# Reshaping a nanobody against an HxlR-type helix-turn-helix protein

The target was an HTH hxlR-type domain-containing protein: MDPCPVSRTAGVISGKWTILLVRDLAEGRSRFCELERSLAGISPRTLSLRLRALEEEGIVERQTFPEVPPRVEYALTSKGLDLLPIIEDMRAYGLRWLGDADDCMPADVPDAAAVAG

The starting binder was a nanobody of 125 residues: DVQLVESGGGLVQPGGSLRLSCAASGFTDSLDVMGWFRQAPGKEREFIGAISLFYGYAYYAVSEKGRFTISRDNSKNTLYLQMNSLRPEDTAVYYCAAFKKGGKPLLTPSDYDYWGQGTLVTVSS

Co-folded model of the target and the binder:
């Protein structure tokens, strides 16, 4: 048992992919294939394991719809939504200290200038 | 108990704007999330978006988030839905909803404990 809330939170969001997955869900991606595309370089196995871990933490919910083939969607819970302030602070820190040119867009999102039509 | 009352619905022309309000009353300090749903005739209730009442961040299911914006006033008792660039497809009854317990799904209507009566928005020329 870890008594420090910062340490416990760091454990929940640890690893390269976990917090980026939350970001992409917050952007409206809900299907496994959408998330796989937006998290360029993630393996399907890693994505599956991360989604399962987030479900166990109560951050993500998985819904299955009875279609053929079955449609599965993932969504943030209210616990997951409350990670967004942390993501925004990470963005601000990154802009200030780690680079000044990059937007924090998922890999499958077109540049706003390229989409302006 | 919590009561939710929507207002601001009406008839608007395509391309127009409308702001819906949802006034919350009762034991509102225990609310964790407030959100907006809509139901077009013959369709299921569709999630629009929700806001964390603790942090104030919003989550949207609709890919055109730039058209709809969820916000609230400083008292945190009134939720707003600003709708811009309205289209006939946006015609629906719009519902305000809320729940107390954290860790629940945002998109599933059955997880919301409190619902308003709905306000009709009609987008027609």

The site centred on a target helix carrying Ser78, Leu81, Asp82, Leu84, Pro85 and Glu88, a mix of greasy and polar groups. Beside it lay strands bearing Glu61, Gln63, Glu73, Ala75 and Leu76. The nanobody's second binding loop, CDR2, lay mainly against the helix, while CDR3 reached from the helix across to the strands.

Residues are numbered sequentially along each chain, without an antibody numbering scheme, and all substitutions were in the binder. Every structure and outcome here was computed, and none was measured.

## Trial 1: Val33Tyr, Ser52Met, Tyr55Arg

With Val33Tyr in CDR1 and Ser52Met and Tyr55Arg in CDR2, predicted binding fell far below that of the starting design. Ser52 had sat against target Leu81 and hydrogen-bonded to Asp82, Tyr55 had covered target Asp82 and Pro85, and Val33 had grazed target Ser78. Methionine cannot replace serine's hydroxyl, which may have mattered, but the variant had no reliable pose to inspect.

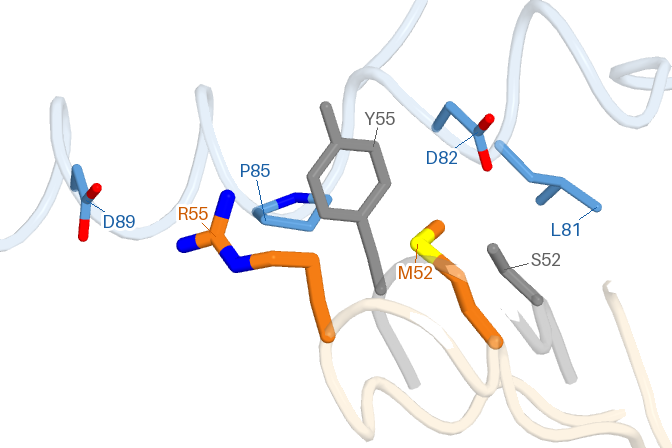
Ser52Met and Tyr55Arg near target Leu81, Asp82 and Pro85, with old side chains in gray, new ones in orange and target residues in blue. Each close-up shows one of several predicted models, with close polar atoms joined by dashes; the text goes by what most predictions agree on, which may be fewer bonds.

## Trial 2: Pro105Ser

The CDR3 variant Pro105Ser, modelled against the target, showed a gain in affinity. Proline had simply rested against target Glu61, whereas serine formed a hydrogen bond to it. A small hydrogen-bond donor probably suited that acidic residue better than a nonpolar ring did. This became the best design so far.

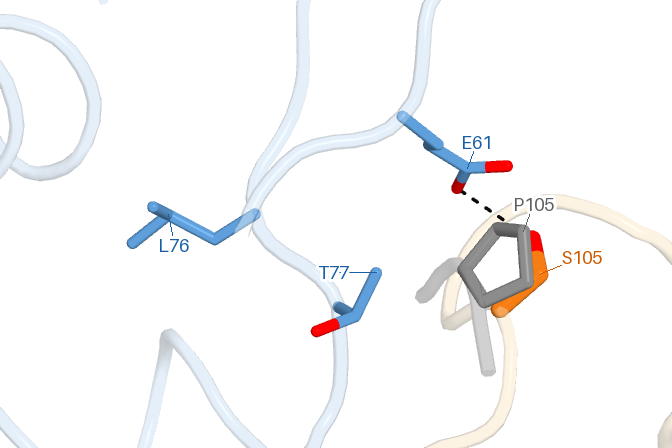
Pro105Ser beside target Glu61, Leu76 and Thr77.

## Trial 3: Tyr57Phe, Ser105Asp, Leu107Lys

Owing to Tyr57Phe, Ser105Asp and Leu107Lys together, the predicted complex weakened sharply, and the set was discarded. Tyr57 had lain along the target helix, and Leu107 against target Glu61, Gln63 and Ala75. No dependable pose emerged. One plausible cause was Asp105, which put a negative charge where serine had bonded to target Glu61.

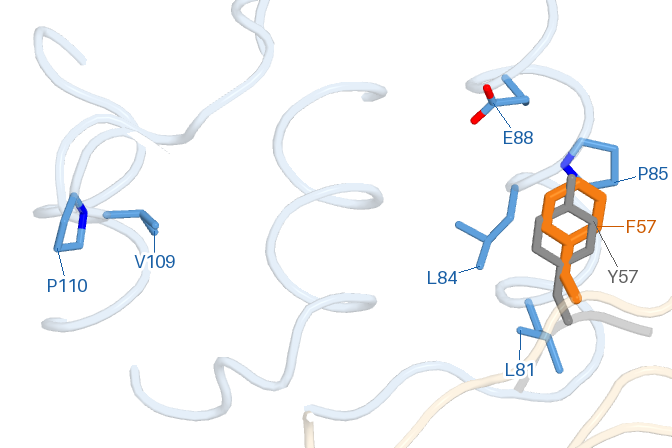
Tyr57Phe near target Leu84, Pro85, Glu88 and Val109.

## Trial 4: Asp32Ser, Ala58Leu, Leu106Ile

The variant with Asp32Ser, Ala58Leu and Leu106Ile was one to drop, predicted to bind far worse. It removed Asp32's negative charge from near target Asp82, seemingly a help. However, it also enlarged Ala58 beside target Leu81 and Leu84, and changed the branching of Leu106, which had fitted against target Thr77, Ser78 and Leu81. Either shape change might explain why the binder could no longer be placed with confidence.

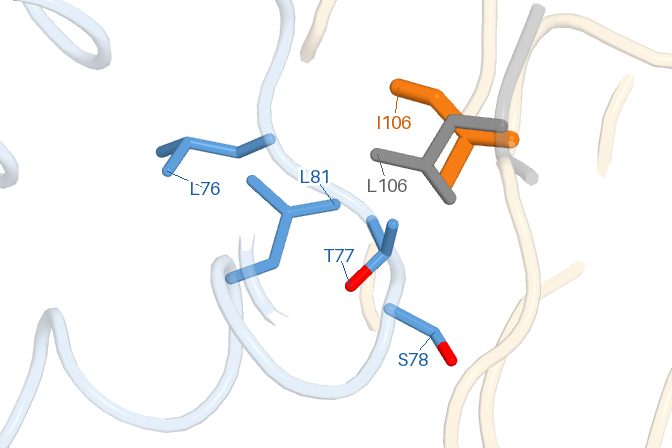
Leu106Ile among target Leu76, Thr77, Ser78 and Leu81.

## Trial 5: Tyr55Phe, Tyr57Phe, Leu107Arg

With Tyr55Phe, Tyr57Phe and Leu107Arg in place, predicted binding rose. Both phenylalanines kept their contacts on the target helix, so the tyrosine hydroxyls appeared dispensable. Arg107 still lay against target Ala75 and added a salt bridge to Glu73.

Elsewhere, binder Val62 met target Gly28, while binder Tyr59 lost a hydrogen bond to the backbone of target Leu76. The charge pair may have helped, but its share was not isolated. All three substitutions joined Ser105 in the best design so far.

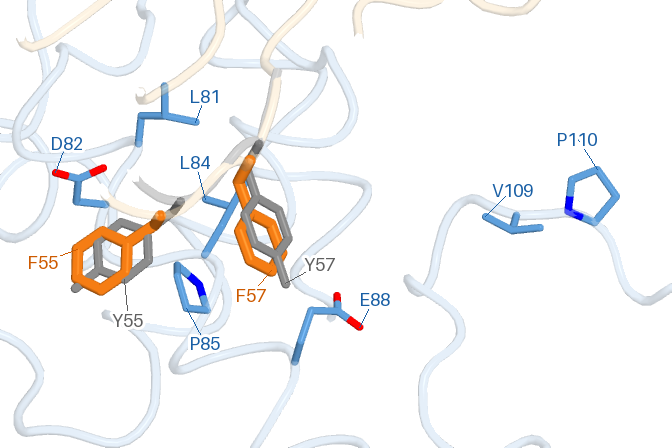
Tyr55Phe and Tyr57Phe along target Asp82, Leu84, Pro85 and Glu88.

## Trial 6: Asp32Asn, Tyr59Leu, Lys104Gly

Combining Asp32Asn, Tyr59Leu and Lys104Gly gave about the same computed affinity. Binder position 32 still only brushed target Ser78. Leu59 kept tyrosine's contacts with target Ala26 and Leu76 and added Leu81. Gly104 preserved the hydrogen bonds to target Ser78, since these came from the binder's backbone. The set was not adopted.

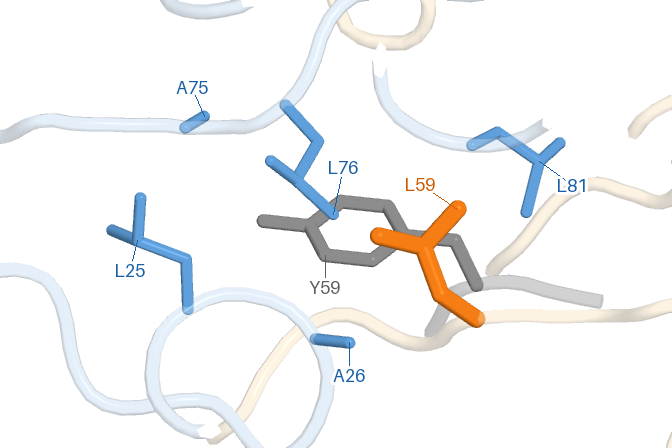
Tyr59Leu near target Ala26, Leu76 and Leu81.

## Trial 7: Asp32Asn, Ala58Thr, Lys104Gly

Under Asp32Asn, Ala58Thr and Lys104Gly, the modelled complex weakened greatly and its pose became uncertain. Two of these substitutions had been tolerated in trial 6, casting suspicion on the branched threonine at 58. Yet alanine had only skimmed target Leu81 and Leu84, so the contacts did not explain so large a loss.

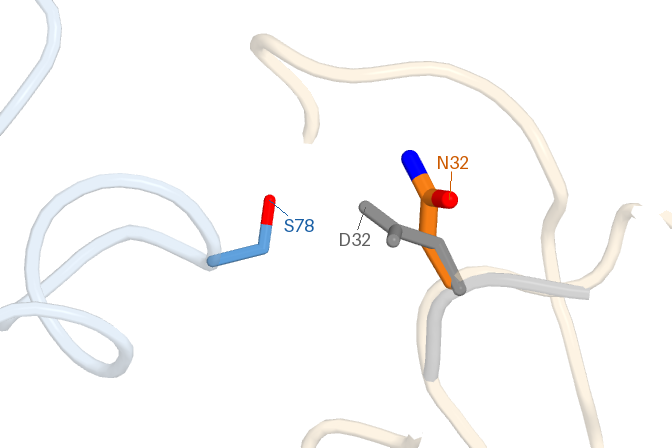
Asp32Asn near target Ser78, with the variant laid onto the earlier design's pose.

## Trial 8: Ile51Leu, Ser52Phe, Phe57Asn

The CDR2 variant with Ile51Leu, Ser52Phe and Phe57Asn was rejected, with far weaker predicted binding and no trustworthy pose. Ile51 had been marginal to the interface. More likely trouble came from replacing Ser52's bond to target Asp82 with a bulky ring, or from removing the ring at 57 that had covered target Leu84, Pro85 and Glu88.

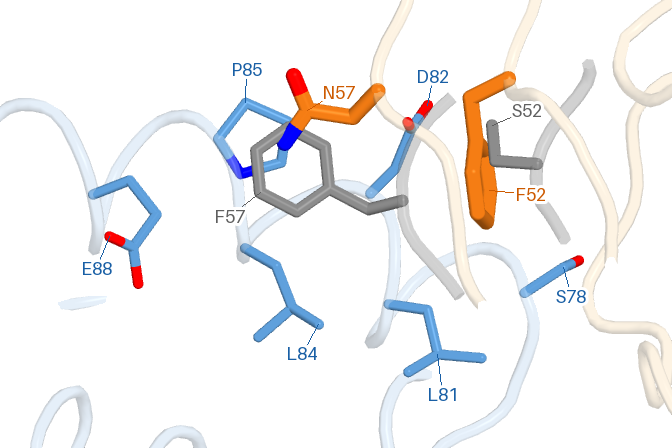
Ser52Phe and Phe57Asn near target Leu81, Asp82, Leu84 and Pro85.

## Trial 9: Phe55Asn, Tyr59Leu, Lys104Gly

With Phe55Asn, Tyr59Leu and Lys104Gly in place, predicted binding stayed about level. Asn55 remained against target Pro85 and hydrogen-bonded to Asp82, perhaps making up for the missing ring. Leu59 and Gly104 behaved as in trial 6, although binder Gly103 lost its backbone hydrogen bond to target Ser78. The trial 5 design remained the best so far.

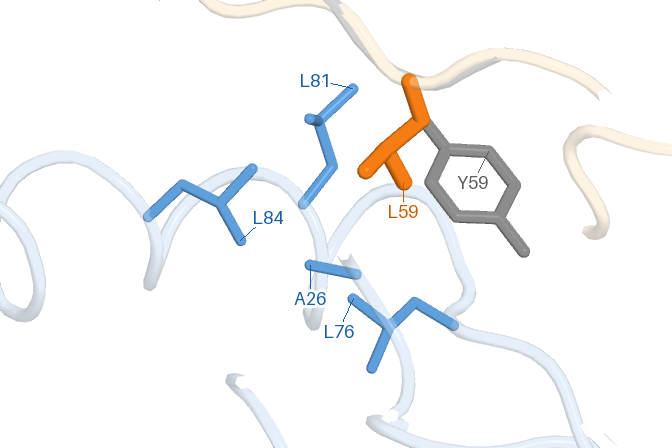
Tyr59Leu near target Ala26, Leu76 and Leu81, with the old binder laid onto the new pose.

## Trial 10: Tyr59Phe, Ser105Asp, Leu106Phe

The variant carrying Tyr59Phe, Ser105Asp and Leu106Phe showed a large loss in computed affinity. Position 59 merely shed a hydroxyl, but Asp105 again risked repelling target Glu61, and Phe106 may have been too bulky for leucine's place against target Thr77, Ser78 and Leu81. Without a convincing pose, both explanations remained guesses.

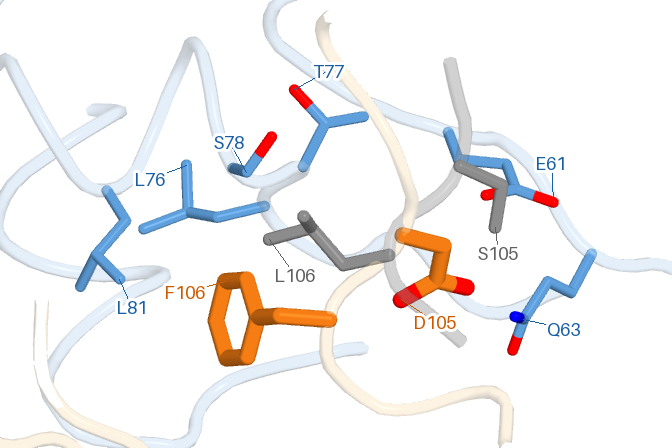
Ser105Asp and Leu106Phe near target Glu61, Thr77, Ser78 and Leu81.

## Trial 11: Ala58Thr, Arg107Tyr, Thr108Asn

Owing to Ala58Thr, Arg107Tyr and Thr108Asn, the predicted complex weakened. Tyr107 rested on target Gln63 and Ala75 but lacked the salt bridge to Glu73, and Asn108 lost threonine's hydrogen bond to target Gln63. These losses probably outweighed the restored bond from binder Tyr59 to target Leu76. Thr58 made only glancing contacts, and evidently did not always disrupt the pose.

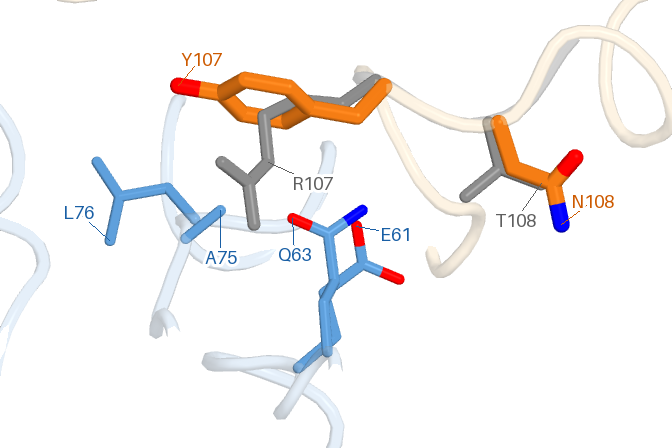
Arg107Tyr and Thr108Asn near target Gln63 and Ala75, with the old binder laid onto the new pose.

## Trial 12: Phe57Leu, Lys101Glu, Arg107Gly

The variant with Phe57Leu, Lys101Glu and Arg107Gly was dropped, as it was expected to bind far worse. Its pose was unresolved. Leucine offered the target helix less surface, and glycine removed the side chain that had reached target Glu73 and Ala75. Lys101 had made no lasting contact, though reversing its charge may have been unfavorable for so acidic a site.

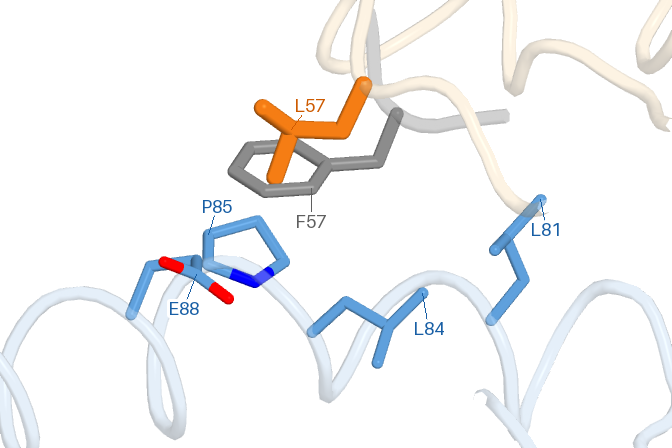
Phe57Leu beside target Leu81, Leu84, Pro85 and Glu88.

## Trial 13: Phe57Tyr, Ser105Tyr, Arg107Leu

With Phe57Tyr, Ser105Tyr and Arg107Leu in place, predicted binding fell. Tyr57 touched the same helix residues as phenylalanine. Tyr105 lay against target Glu61 and Thr77 without serine's hydrogen bond, and Leu107 kept target Ala75 without the salt bridge. Extra packing, including binder Leu106 on target Leu76, apparently did not repay the lost polar interactions.

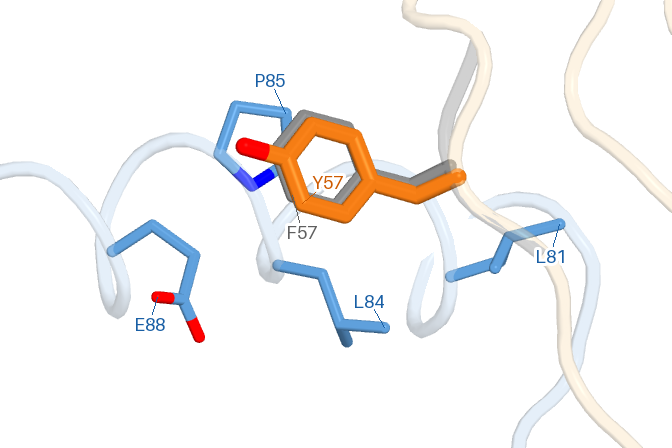
Phe57Tyr beside target Leu84, Pro85 and Glu88.

## Trial 14: Phe55Tyr, Ser105Arg, Arg107Asp

Modelled against the target, the combination of Phe55Tyr, Ser105Arg and Arg107Asp suffered a steep loss in affinity. Tyr55 only restored the starting residue. Asp107 probably repelled target Glu73, while Arg105, although complementary in charge to target Glu61, may have been too long for serine's spot. No credible pose was available to check either idea.

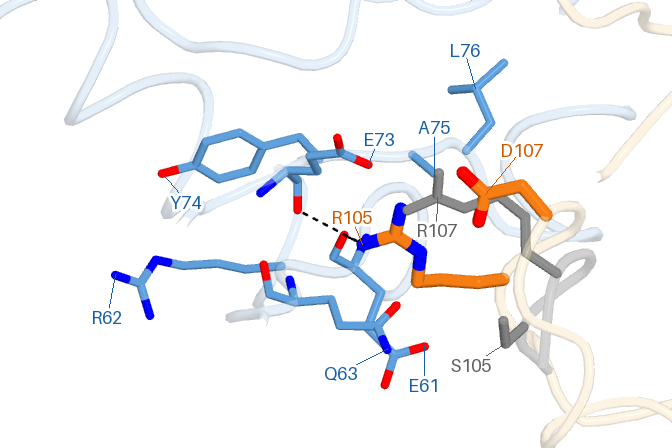
Ser105Arg and Arg107Asp near target Glu61, Gln63, Glu73 and Ala75.

## Trial 15: Phe55Met, Phe57Val, Ser105Asn

Under Phe55Met, Phe57Val and Ser105Asn, the predicted complex became much weaker and the binder shifted. Met55 lost target Pro85, Val57 traded target Glu88 for Leu81, and Asn105 touched target Glu61 without a hydrogen bond. Binder Arg107 lost its salt bridge, Lys104 lost a bond to target Ser78, and binder Asp111 approached the like charge of target Glu61. The two rings may have helped hold the whole binder in position.

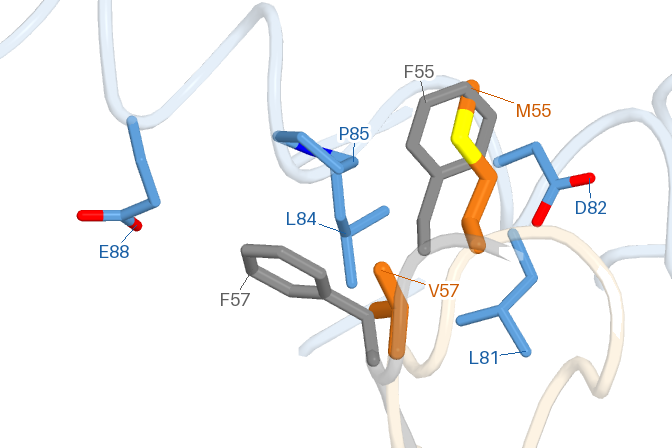
Phe55Met and Phe57Val along target Leu81, Asp82, Leu84, Pro85 and Glu88.

## Trial 16: Lys104Gly

The Lys104Gly variant brought no clear gain or loss in predicted binding. Its backbone at 104 still bonded to target Ser78, although neighbouring Gly103 lost its own bond to that residue. Tested alone, the lysine side chain appeared to contribute little. The best design so far stayed unchanged.

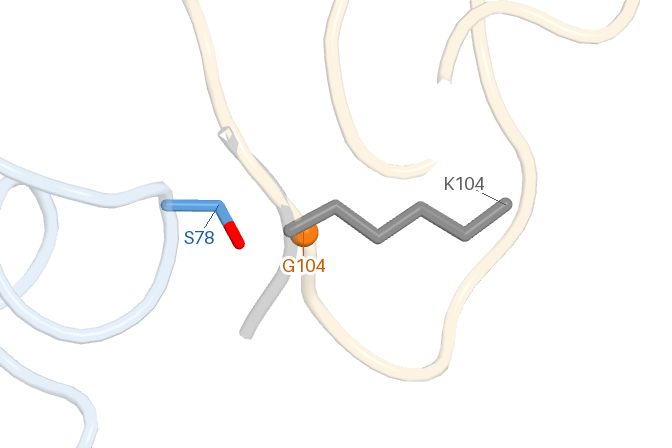
Lys104Gly beside target Ser78.

## Trial 17: Tyr59Leu, Gly103Val, Lys104Gly

With Tyr59Leu, Gly103Val and Lys104Gly in place, predicted binding rose. Gly103 had offered only a backbone hydrogen bond to target Ser78, whereas valine nestled against target Thr77 and Lys79. Binder Gly102 now bonded to Ser78, and Gly104 kept its bonds. Leu59 contacted target Leu81 in place of Ala26 and Leu76.

The other two substitutions had appeared together in neutral variants, so valine's added packing was the likeliest contributor, though it was not tested alone. All three entered the best design so far.

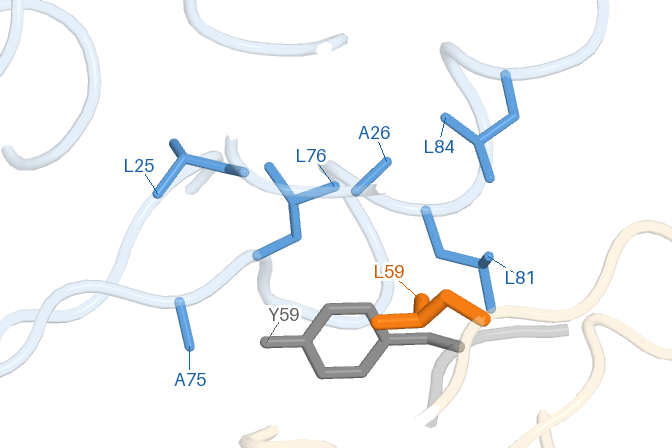
Tyr59Leu near target Ala26, Leu76, Leu81 and Leu84.

## Trial 18: Arg107Glu

Variant Arg107Glu showed a large loss in predicted affinity and was discarded. Glutamate scarcely reached target Ala75, where arginine had rested, and binder Leu59 lost contact with target Leu81. Arg107 no longer showed its salt bridge in the best design so far, so breaking that pair could not explain the loss. Poorer packing and repulsion from target Glu61 and Glu73 were more plausible causes.

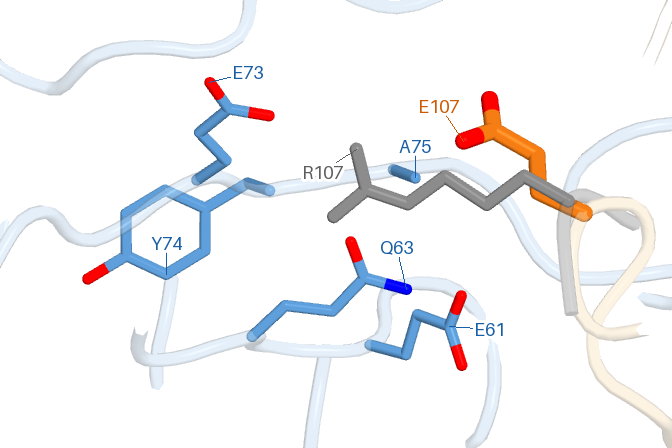
Arg107Glu near target Glu61, Gln63, Glu73 and Ala75.

## The resulting design

The best design overall came from trial 17 and was predicted to bind far better than the start, with a confidently modelled interface. It carried Tyr55Phe, Tyr57Phe, Tyr59Leu, Gly103Val, Lys104Gly, Pro105Ser and Leu107Arg.

Its sequence was: DVQLVESGGGLVQPGGSLRLSCAASGFTDSLDVMGWFRQAPGKEREFIGAISLFFGFALYAVSEKGRFTISRDNSKNTLYLQMNSLRPEDTAVYYCAAFKKGVGSLRTPSDYDYWGQGTLVTVSS

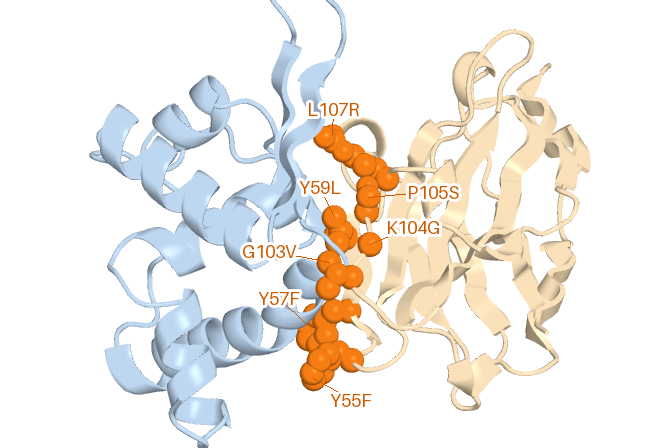
The whole final complex, with the target in pale blue, the binder in pale orange and side chains that differ from the start as orange spheres.

## What this target wants from a binder

In CDR2, the predictions favored a small serine at 52, bonding to target Asp82, and an aromatic ring at 57, covering target Leu84, Pro85 and Glu88. Phenylalanine at 55 suited target Asp82 and Pro85, though asparagine was tolerated in one combination. Position 59 accepted tyrosine or leucine.

In CDR3, they favored backbone hydrogen bonds to target Ser78, with no side chain needed at 104. Around those bonds, hydrophobic Val103 covered target Thr77 and Lys79, and Leu106 covered target Thr77, Ser78 and Leu81. Facing the strands, the preferred residues were small hydrogen-bond donors, Ser105 for target Glu61 and Thr108 for target Gln63, with a long, positive arginine at 107.

The clearest predicted liability was a negative charge at 107. Variants with aspartate at 105, larger residues at 52 or 58, no ring at 57 or a replacement for Leu106 also fared poorly. Those changes always came with other substitutions, so the case for avoiding each one is less certain.